# Tuning a minibinder against an Algoriphagus helix-turn-helix protein

The target is an HTH cro/C1-type domain-containing protein from Algoriphagus, and the sequence used may be just one domain of it. The site is a mostly helical surface, with a hydrophobic patch bordered by charged side chains.

Target sequence: MEKHDERIIKGKISLFLSAKIEADNETKKRLAKEGKAIPTGLNFEFKELAYNSEVRKATISDIIQCKTSAKLSTILKCLKALDMTFPKFAEEFDNISANEALEQYKKLRAKDE

Starting binder, 85 residues: GEDEDEYEIPFPFSDEDDMKEAKKEFKKKFGKVKASLSDNELIVVVPDDDLLLFKVLVFMSPMEKKFGSALPIEEALEEILASDQ

This is the structural model for those sequences.
Amino acid sequence: MEKHDERIIKGKISLFLSAKIEADNETKKRLAKEGKAIPTGLNFEFKELAYNSEVRKATISDIIQCKTSAKLSTILKCLKALDMTFPKFAEEFDNISANEALEQYKKLRAKDE
Amino acid sequence: GEDEDEYEIPFPFSDEDDMKEAKKEFKKKFGKVKASLSDNELIVVVPDDDLLLFKVLVFMSPMEKKFGSALPIEEALEEILASDQ
Repeated sequence: MEKHDERIIKGKISLFLSAKIEADNETKKRLAKEGKAIPTGLNFEFKELAYNSEVRKATISDIIQCKTSAKLSTILKCLKALDMTFPKFAEEFDNISANEALEQYKKLRAKDE
Repeated sequence: GEDEDEYEIPFPFSDEDDMKEAKKEFKKKFGKVKASLSDNELIVVVPDDDLLLFKVLVFMSPMEKKFGSALPIEEALEEILASDQ
């Protein structure tokens, strides 16, 4: 049985990565509307984040779906691809409430409960 | 090493009182994790436990403003990333 604390962390990481991919997806849409080229470092889908972080796409997908816990090394690779420092990440991570994290976890893993 | 590896992470504070308060708060949260003071550094010894190390780093991140030198968190992260490879 997975512990409550671990479910919160999984949910927070899922929400954090999802928000970053969505933000880059919105950037991609804006640039496309302006007729501009899409930068190669933009992480607008799982595939782009996986490529830019040098992490397998399945690993990114499993983390975002709360199937597996992200290793610290995987988190660090993602942050480098997102051009984020760990303190900036920690601030955003701490701003996600436990309730939001648990709702994300339950939504994604309801059948495992 | 032959034993389970540990990560010794020095957090260099600019103010001794801030360092002592940080140790107190750290031990409240992580009572089982070794922490000591030396030369205005809070030295934390974290077992090779990925989740615990993550929690320690997240906990110390807001204290970055109180460090007296270049951020040891970034250096600790580089060491962790290198050892995972």

The binder starts with its second and third helices against the target's Leu72, Ile75, Leu76, Phe86, Pro87, Phe89 and Phe93. All structures and binding outcomes here come from computation, not experiment.

Each mutant is built on the best design so far and compared with it. Substituted residues belong to the binder, and the partners they touch belong to the target.

## 1. L53F/E64Y

Leu53 grazes the target's Leu72, and Glu64 rests on Pro87, both from helix 2. With L53F/E64Y, the binder may well bind far less avidly, as modelled. No reliable bound arrangement emerges. Two aromatic rings could crowd the edges of the interface, but their effects can't be separated.

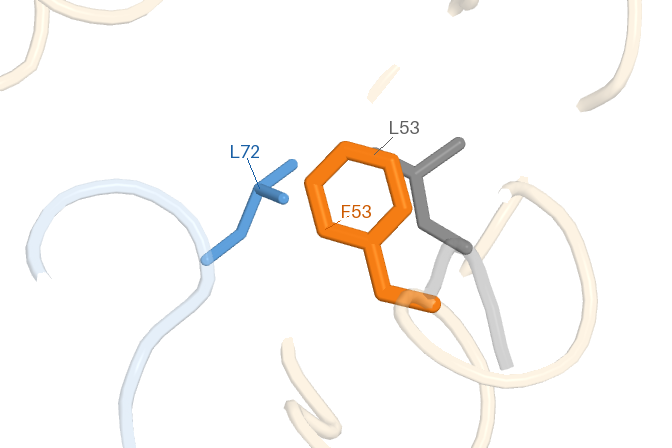
L53F beside the target's Leu72, with the old side chain gray, the new one orange and target residues blue. In every panel, a dashed line is a polar contact in that particular model; a bond that most other predictions lack is treated as absent in the text.

## 2. S61I/E74H

Ser61 sits against Pro87, while Glu74, on helix 3, brushes Thr85, Phe86 and Pro87. Predicted affinity drops sharply, and the model cannot place the binder with confidence. A branched isoleucine may need more room than the proline leaves, though His74 could also contribute.

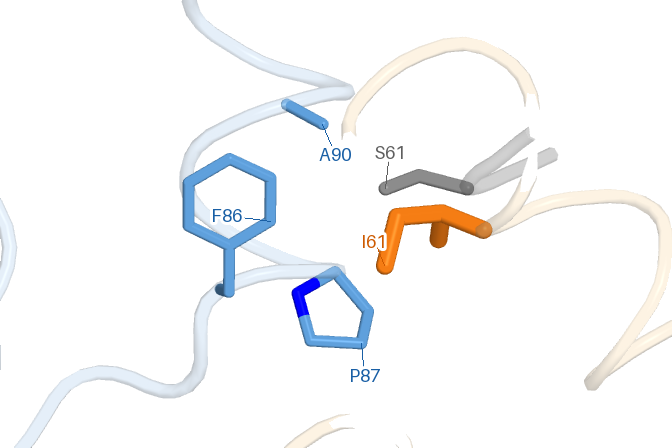
S61I with the target's Phe86, Pro87 and Ala90.

## 3. V44A/K66R

Neither Val44, on strand 3, nor Lys66, on helix 2, keeps a consistent contact with the target. With V44A/K66R, the modelled complex seems more loosely bound. The new residues also stay clear, but the binder's Ile80 leaves target Leu72, and its Asp84 loses a hydrogen bond to target Ser73. The effect is presumably indirect, perhaps through the binder's own packing.

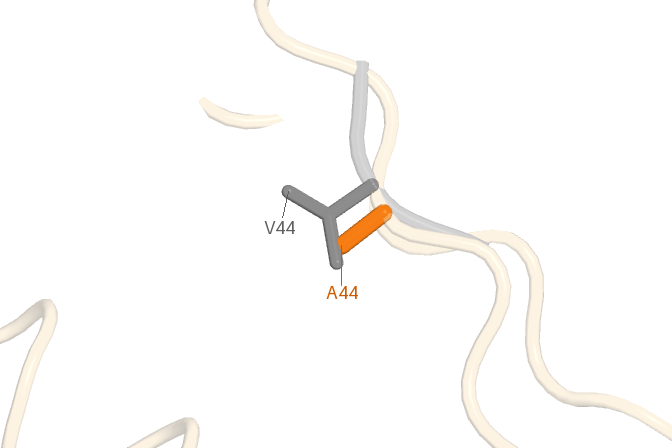
V44A, with no target residue near enough to draw.

## 4. D50E/F54Y

On helix 2, Asp50 touches Lys71 and Leu72 and hydrogen-bonds to the Leu72 backbone. Phe54 nestles among Leu72, Ile75, Phe86, Phe89 and Phe93. Carrying D50E/F54Y, the design is predicted to be a much weaker binder, and its placement becomes uncertain. Conservative as they look, glutamate may overshoot the backbone bond, and tyrosine would bring a hydroxyl into a greasy pocket.

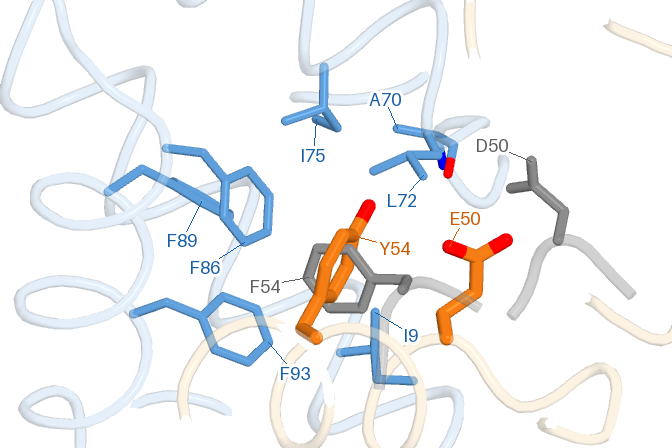
F54Y and D50E with target residues including Leu72, Ile75, Phe86, Phe89 and Phe93.

## 5. S61T/L77F

Ser61 meets Pro87, and Leu77, on helix 3, lies against Leu76 and Phe86. For this mutant, computed binding strength shrinks greatly, with no dependable complex to inspect. Both substitutions add bulk where the surfaces already meet, so crowding is plausible.

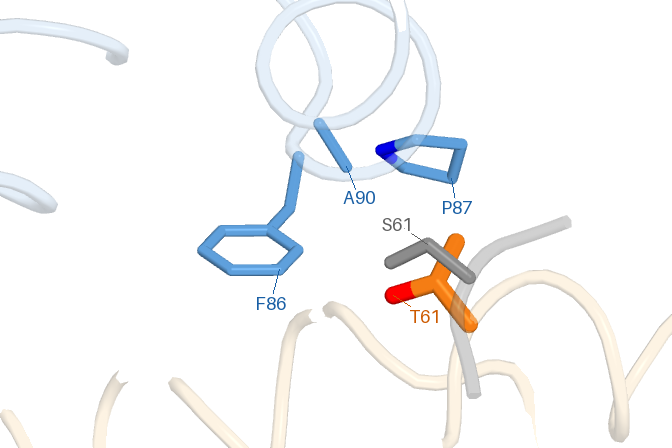
S61T near the target's Phe86, Pro87 and Ala90.

## 6. E64F/E74W

Glu64 contacts Pro87, and Glu74 skims the stretch from Thr85 to Pro87. Given E64F/E74W, the binder is expected to bind much less strongly. Its docking is unresolved, so I can only suggest that two large rings fit poorly around the proline.

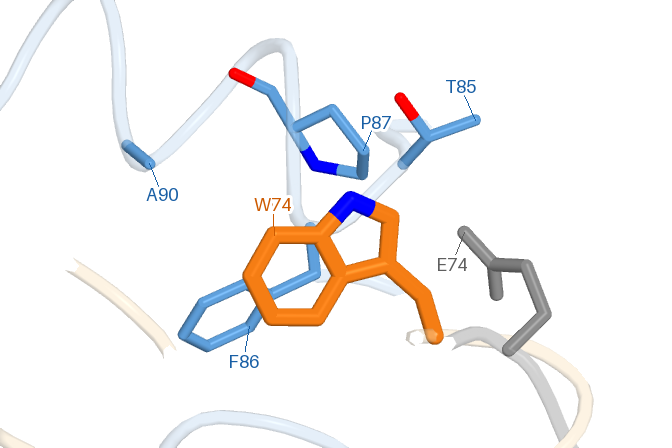
E74W, superimposed on the earlier design's pose, with the target's Thr85, Phe86, Pro87 and Ala90.

## 7. L57A/E74R

Leu57, on helix 2, leans on Phe86, which Glu74 only brushes. With L57A/E74R, the modelled binder may well bind far less avidly. No trustworthy pose results. Alanine probably leaves Phe86 less covered, and the charge reversal at 74 may add to the cost.

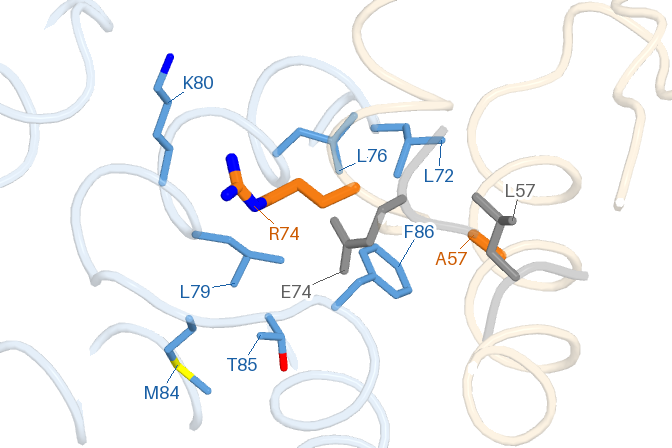
E74R and L57A with target residues including Leu72, Leu76, Thr85 and Phe86.

## 8. L53Y/V58W

Leu53 just reaches Leu72, while Val58, on helix 2, touches Phe86 and Phe93. Predicted affinity worsens greatly, and the binder finds no convincing position. Tryptophan may be too large for a space that suits valine, although Tyr53 remains a suspect too.

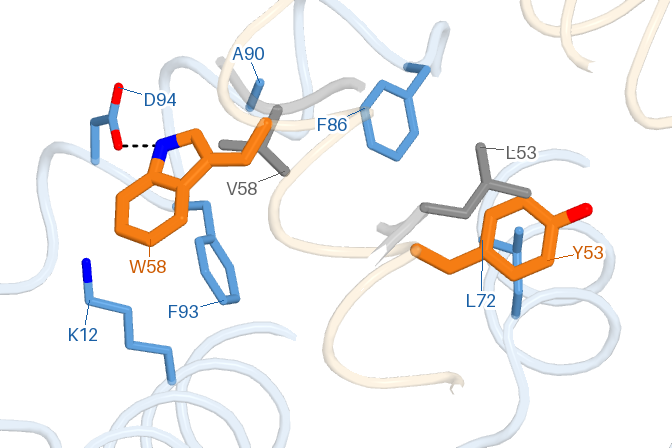
V58W and L53Y with target residues including Leu72, Phe86, Ala90 and Phe93.

## 9. P62L/P72L

Pro62 lies in helix 2 and Pro72 in a binder loop, and neither has a lasting target contact. With P62L/P72L, the modelled complex seems more tightly bound, and this becomes the best design so far.

Leu62 reaches Ala90 and Asp94, while the binder's new Leu72 stays out of the interface. The binder's Lys65 gains a salt bridge to target Glu91, and its Phe54 loses contact with target Phe86. Leucine at 62 probably adds packing and, unlike proline, supplies the backbone NH a helix needs. Still, neither substitution is tested alone.

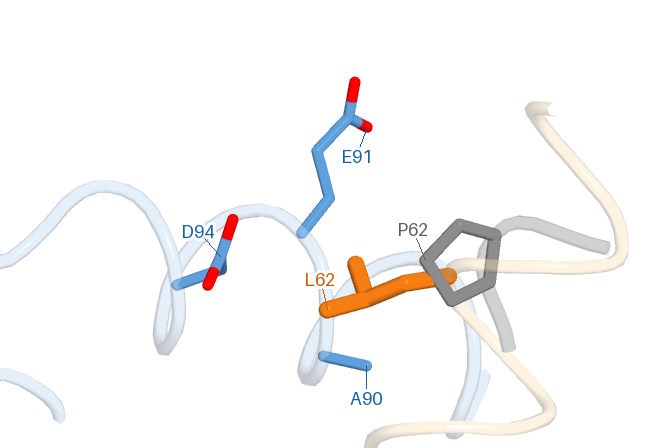
P62L with the target's Ala90, Glu91 and Asp94.

## 10. K65I/L81I

Lys65, on helix 2, pairs with Glu91, and Leu81, on helix 3, touches Leu76. Carrying K65I/L81I, the design is predicted to bind about as well as the best design so far, so neither substitution is kept. Ile65 trades the salt bridge for contact with Pro87, and Ile81 still meets Leu76. The binder's Phe54 regains target Phe86, while its Ile80 loses target Leu72. These gains and losses may cancel.

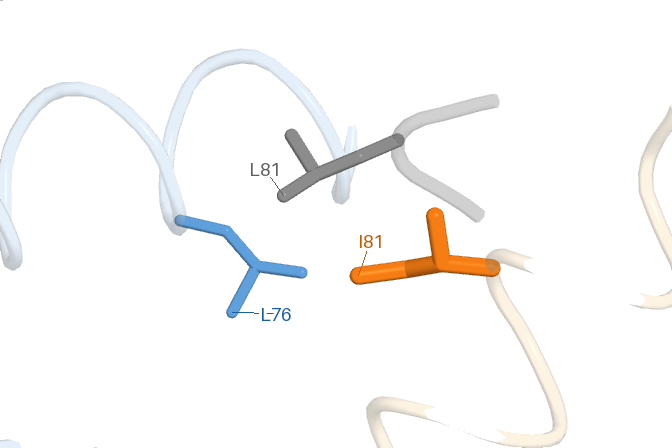
L81I beside the target's Leu76, with the old binder superimposed on the new pose.

## 11. L62N/I80V

Leu62 covers Ala90 and Asp94, and Ile80, on helix 3, contacts Leu72. For this mutant, computed binding strength falls steeply. Asn62 hydrogen-bonds to Asp94 and the backbone of Ala90 and Glu91, but the shorter Val80 loses its hold, and the binder's Asp50 lets go of target Lys71 and Leu72. The new hydrogen bonds apparently cannot offset those losses.

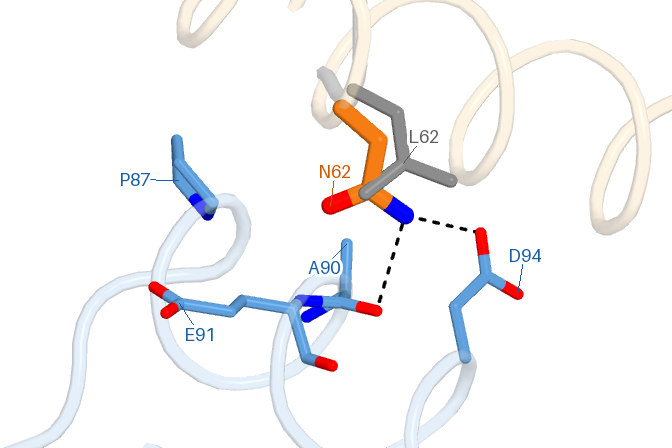
L62N with the target's Pro87, Ala90, Glu91 and Asp94.

## 12. L62F/L77Y

Leu62 touches Ala90 and Asp94, while Leu77 spans Leu76 and Phe86. Given L62F/L77Y, the binder is expected to bind far less strongly. Phe62 keeps the same partners, and Tyr77 holds Phe86 but swaps Leu76 for Pro87. The contacts don't readily explain so large a drop.

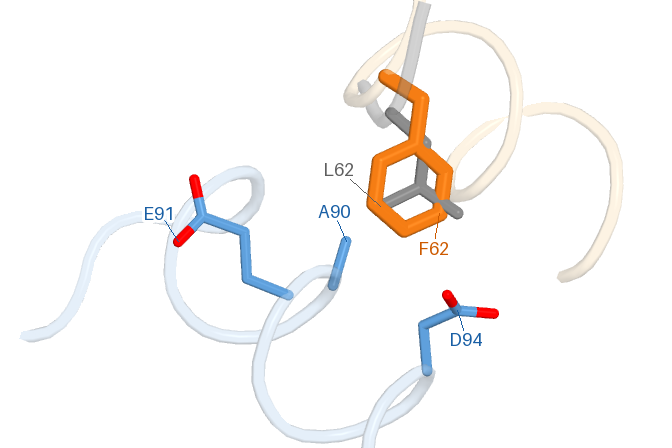
L62F with the target's Ala90, Glu91 and Asp94.

## 13. L53V/I80Q

In the best design so far, Leu53 and Ile80 both press against the target's Leu72. With L53V/I80Q, the modelled binder may well bind much less avidly. Val53 hardly reaches it, Gln80 makes no persistent contact, and the binder's Asp50 again detaches. A shorter side chain and a polar one probably leave that target leucine poorly covered.

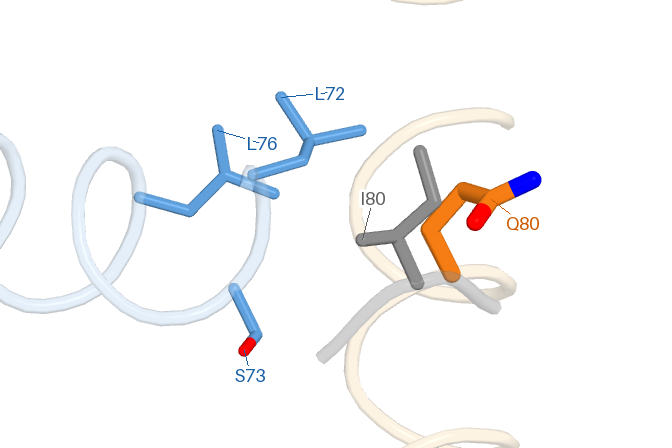
I80Q with the target's Leu72, Ser73 and Leu76.

## 14. D50A/L57F

Asp50 holds Lys71 and Leu72, and Leu57 rests on Phe86. Predicted affinity is greatly reduced. Phe57 reaches both Leu72 and Phe86, but Ala50 falls out of contact, and the binder's Leu53 leaves target Leu72. Alanine's side chain cannot accept the backbone hydrogen bond, which may matter more than the added aromatic packing.

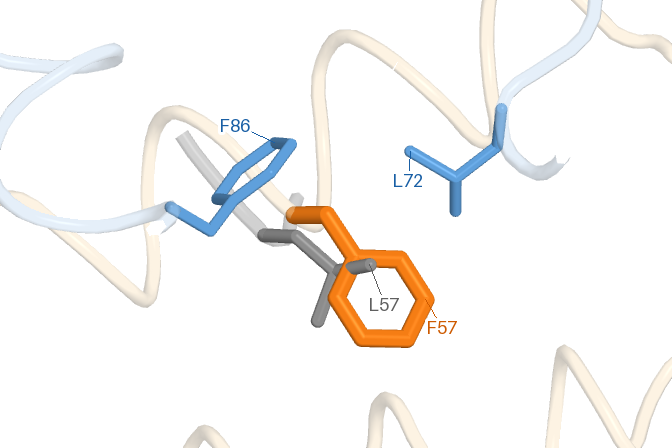
L57F with the target's Leu72 and Phe86.

## 15. K55S/K65M

These helix 2 lysines form salt bridges, Lys55 with Asp5 and Lys65 with Glu91. With K55S/K65M, the modelled complex seems far more loosely bound. Ser55 only grazes Ile9, Met65 lies against Glu91, and the binder's Asp50 loses its contacts. Since mutant 10 gives up the Glu91 bridge at no net cost, the Asp5 bridge is the likelier problem.

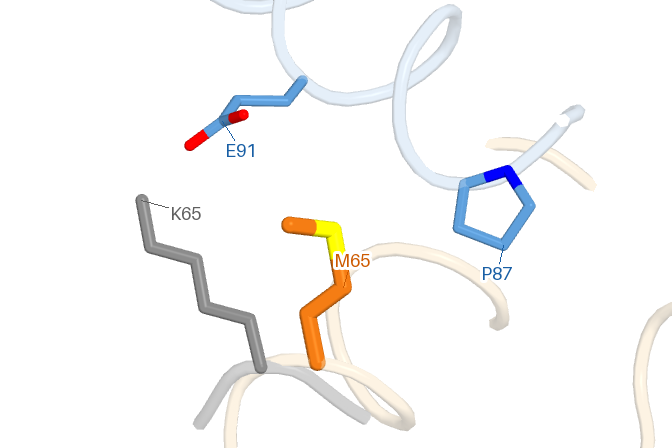
K65M with the target's Pro87 and Glu91.

## 16. S61E/E64F

Ser61 sits on Pro87, which Glu64 now only brushes. Carrying S61E/E64F, the design is predicted to be a far weaker binder, and no credible complex forms. Proline's ring offers a carboxylate no partner, and Phe64 may crowd the same area.

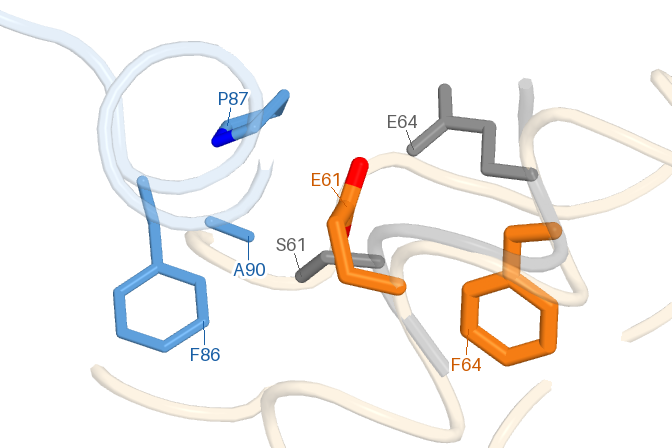
S61E and E64F with the target's Phe86, Pro87 and Ala90.

## 17. D50Y/I80W

Asp50 bonds to the backbone of the target's Leu72, and Ile80 touches the same residue. For this mutant, computed binding strength shrinks dramatically. Trp80 keeps that contact, but Tyr50 merely skims Ser69. Losing the short, well-placed carboxylate is a likely cause, though tryptophan's bulk may contribute.

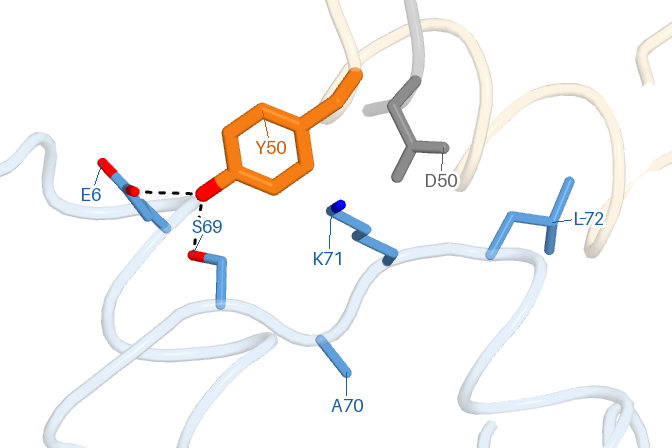
D50Y with target residues including Ser69, Lys71 and Leu72.

## 18. E64A/K65I

Glu64 lightly touches Pro87, and Lys65 is salt-bridged to Glu91. Given E64A/K65I, the binder is expected to bind much more strongly, making this the best design so far.

Ala64 stays off the target, Ile65 lies against Glu91, and the binder's Phe54 picks up target Ile9. That last contact also appears in several weaker mutants, so it can't be the whole explanation. K65I brings no net gain alongside L81I, which suggests that Ala64 matters, alone or with Ile65, or that Ile81 masks a benefit. Alanine favors helices and removes a negative charge near an acidic stretch of the target.

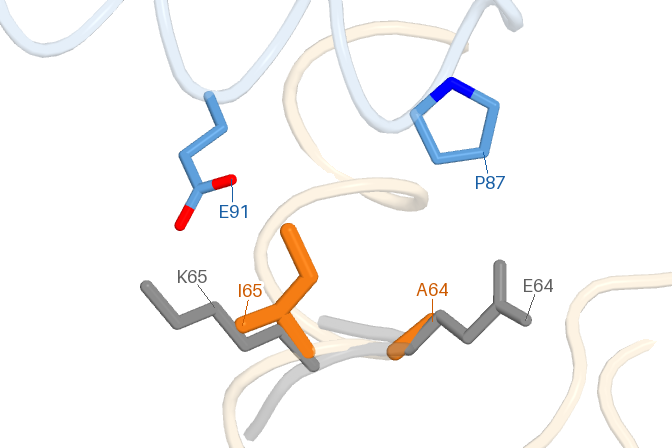
K65I and E64A with the target's Pro87 and Glu91.

## 19. L53R/S61D

Leu53 contacts the target's Leu72, and Ser61 contacts Pro87. Predicted affinity collapses, and the binder cannot be placed reliably, so neither substitution is kept. Both put a charge against a nonpolar side chain, which is probably costly.

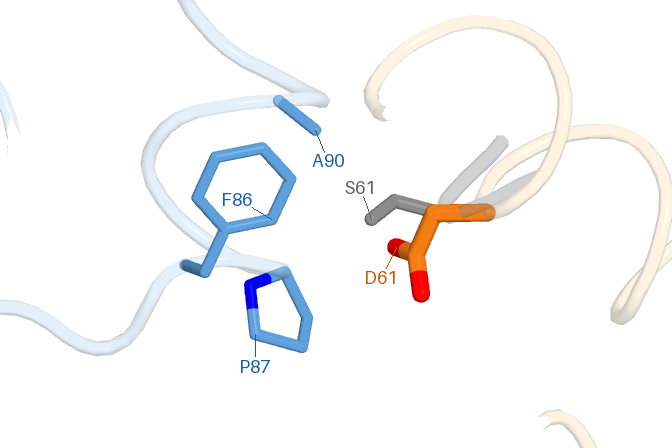
S61D with the target's Phe86, Pro87 and Ala90.

## What this target wants

The best design overall is mutant 18, carrying P62L/E64A/K65I/P72L. It has a confidently modelled interface and is predicted to bind far better than the start.

Final sequence: GEDEDEYEIPFPFSDEDDMKEAKKEFKKKFGKVKASLSDNELIVVVPDDDLLLFKVLVFMSLMAIKFGSALLIEEALEEILASDQ

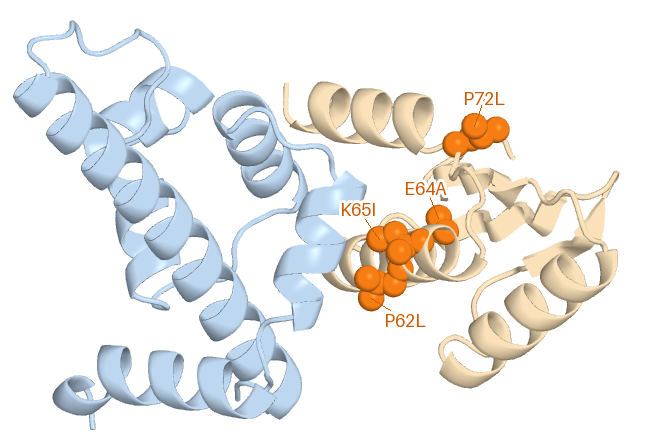
The final complex, with the target pale blue, the binder pale orange and side chains that differ from the start as orange spheres.

Because substitutions come in pairs, preferences at single positions are inferences. The predictions favor a closely fitted hydrophobic center, with the binder's Phe54 among the target's Ile9, Leu72, Ile75, Phe89 and Phe93. Medium-sized aliphatic residues surround it: binder Leu53 and Ile80 on target Leu72, Leu57 and Val58 on Phe86, and Leu77 and Leu81 on Leu76.

At the rim, they favor keeping binder Asp50 for its bond to the target's Leu72 backbone and Lys55 for its bridge to Asp5. In the final model, binder Asp84 also ties down target Lys71, Ser73 and Lys77. Near the target's Pro87 to Asp94, they favor small residues at binder positions 61 and 64 and aliphatic ones at 62 and 65.

What they disfavor is extra aromatic bulk, charge against the hydrophobic patch, and shortening the side chains that cover it. Every mutant that adds an aromatic residue, replaces Ser61 or loses the Asp50 backbone bond is predicted to bind far more weakly, even when it gains contacts elsewhere.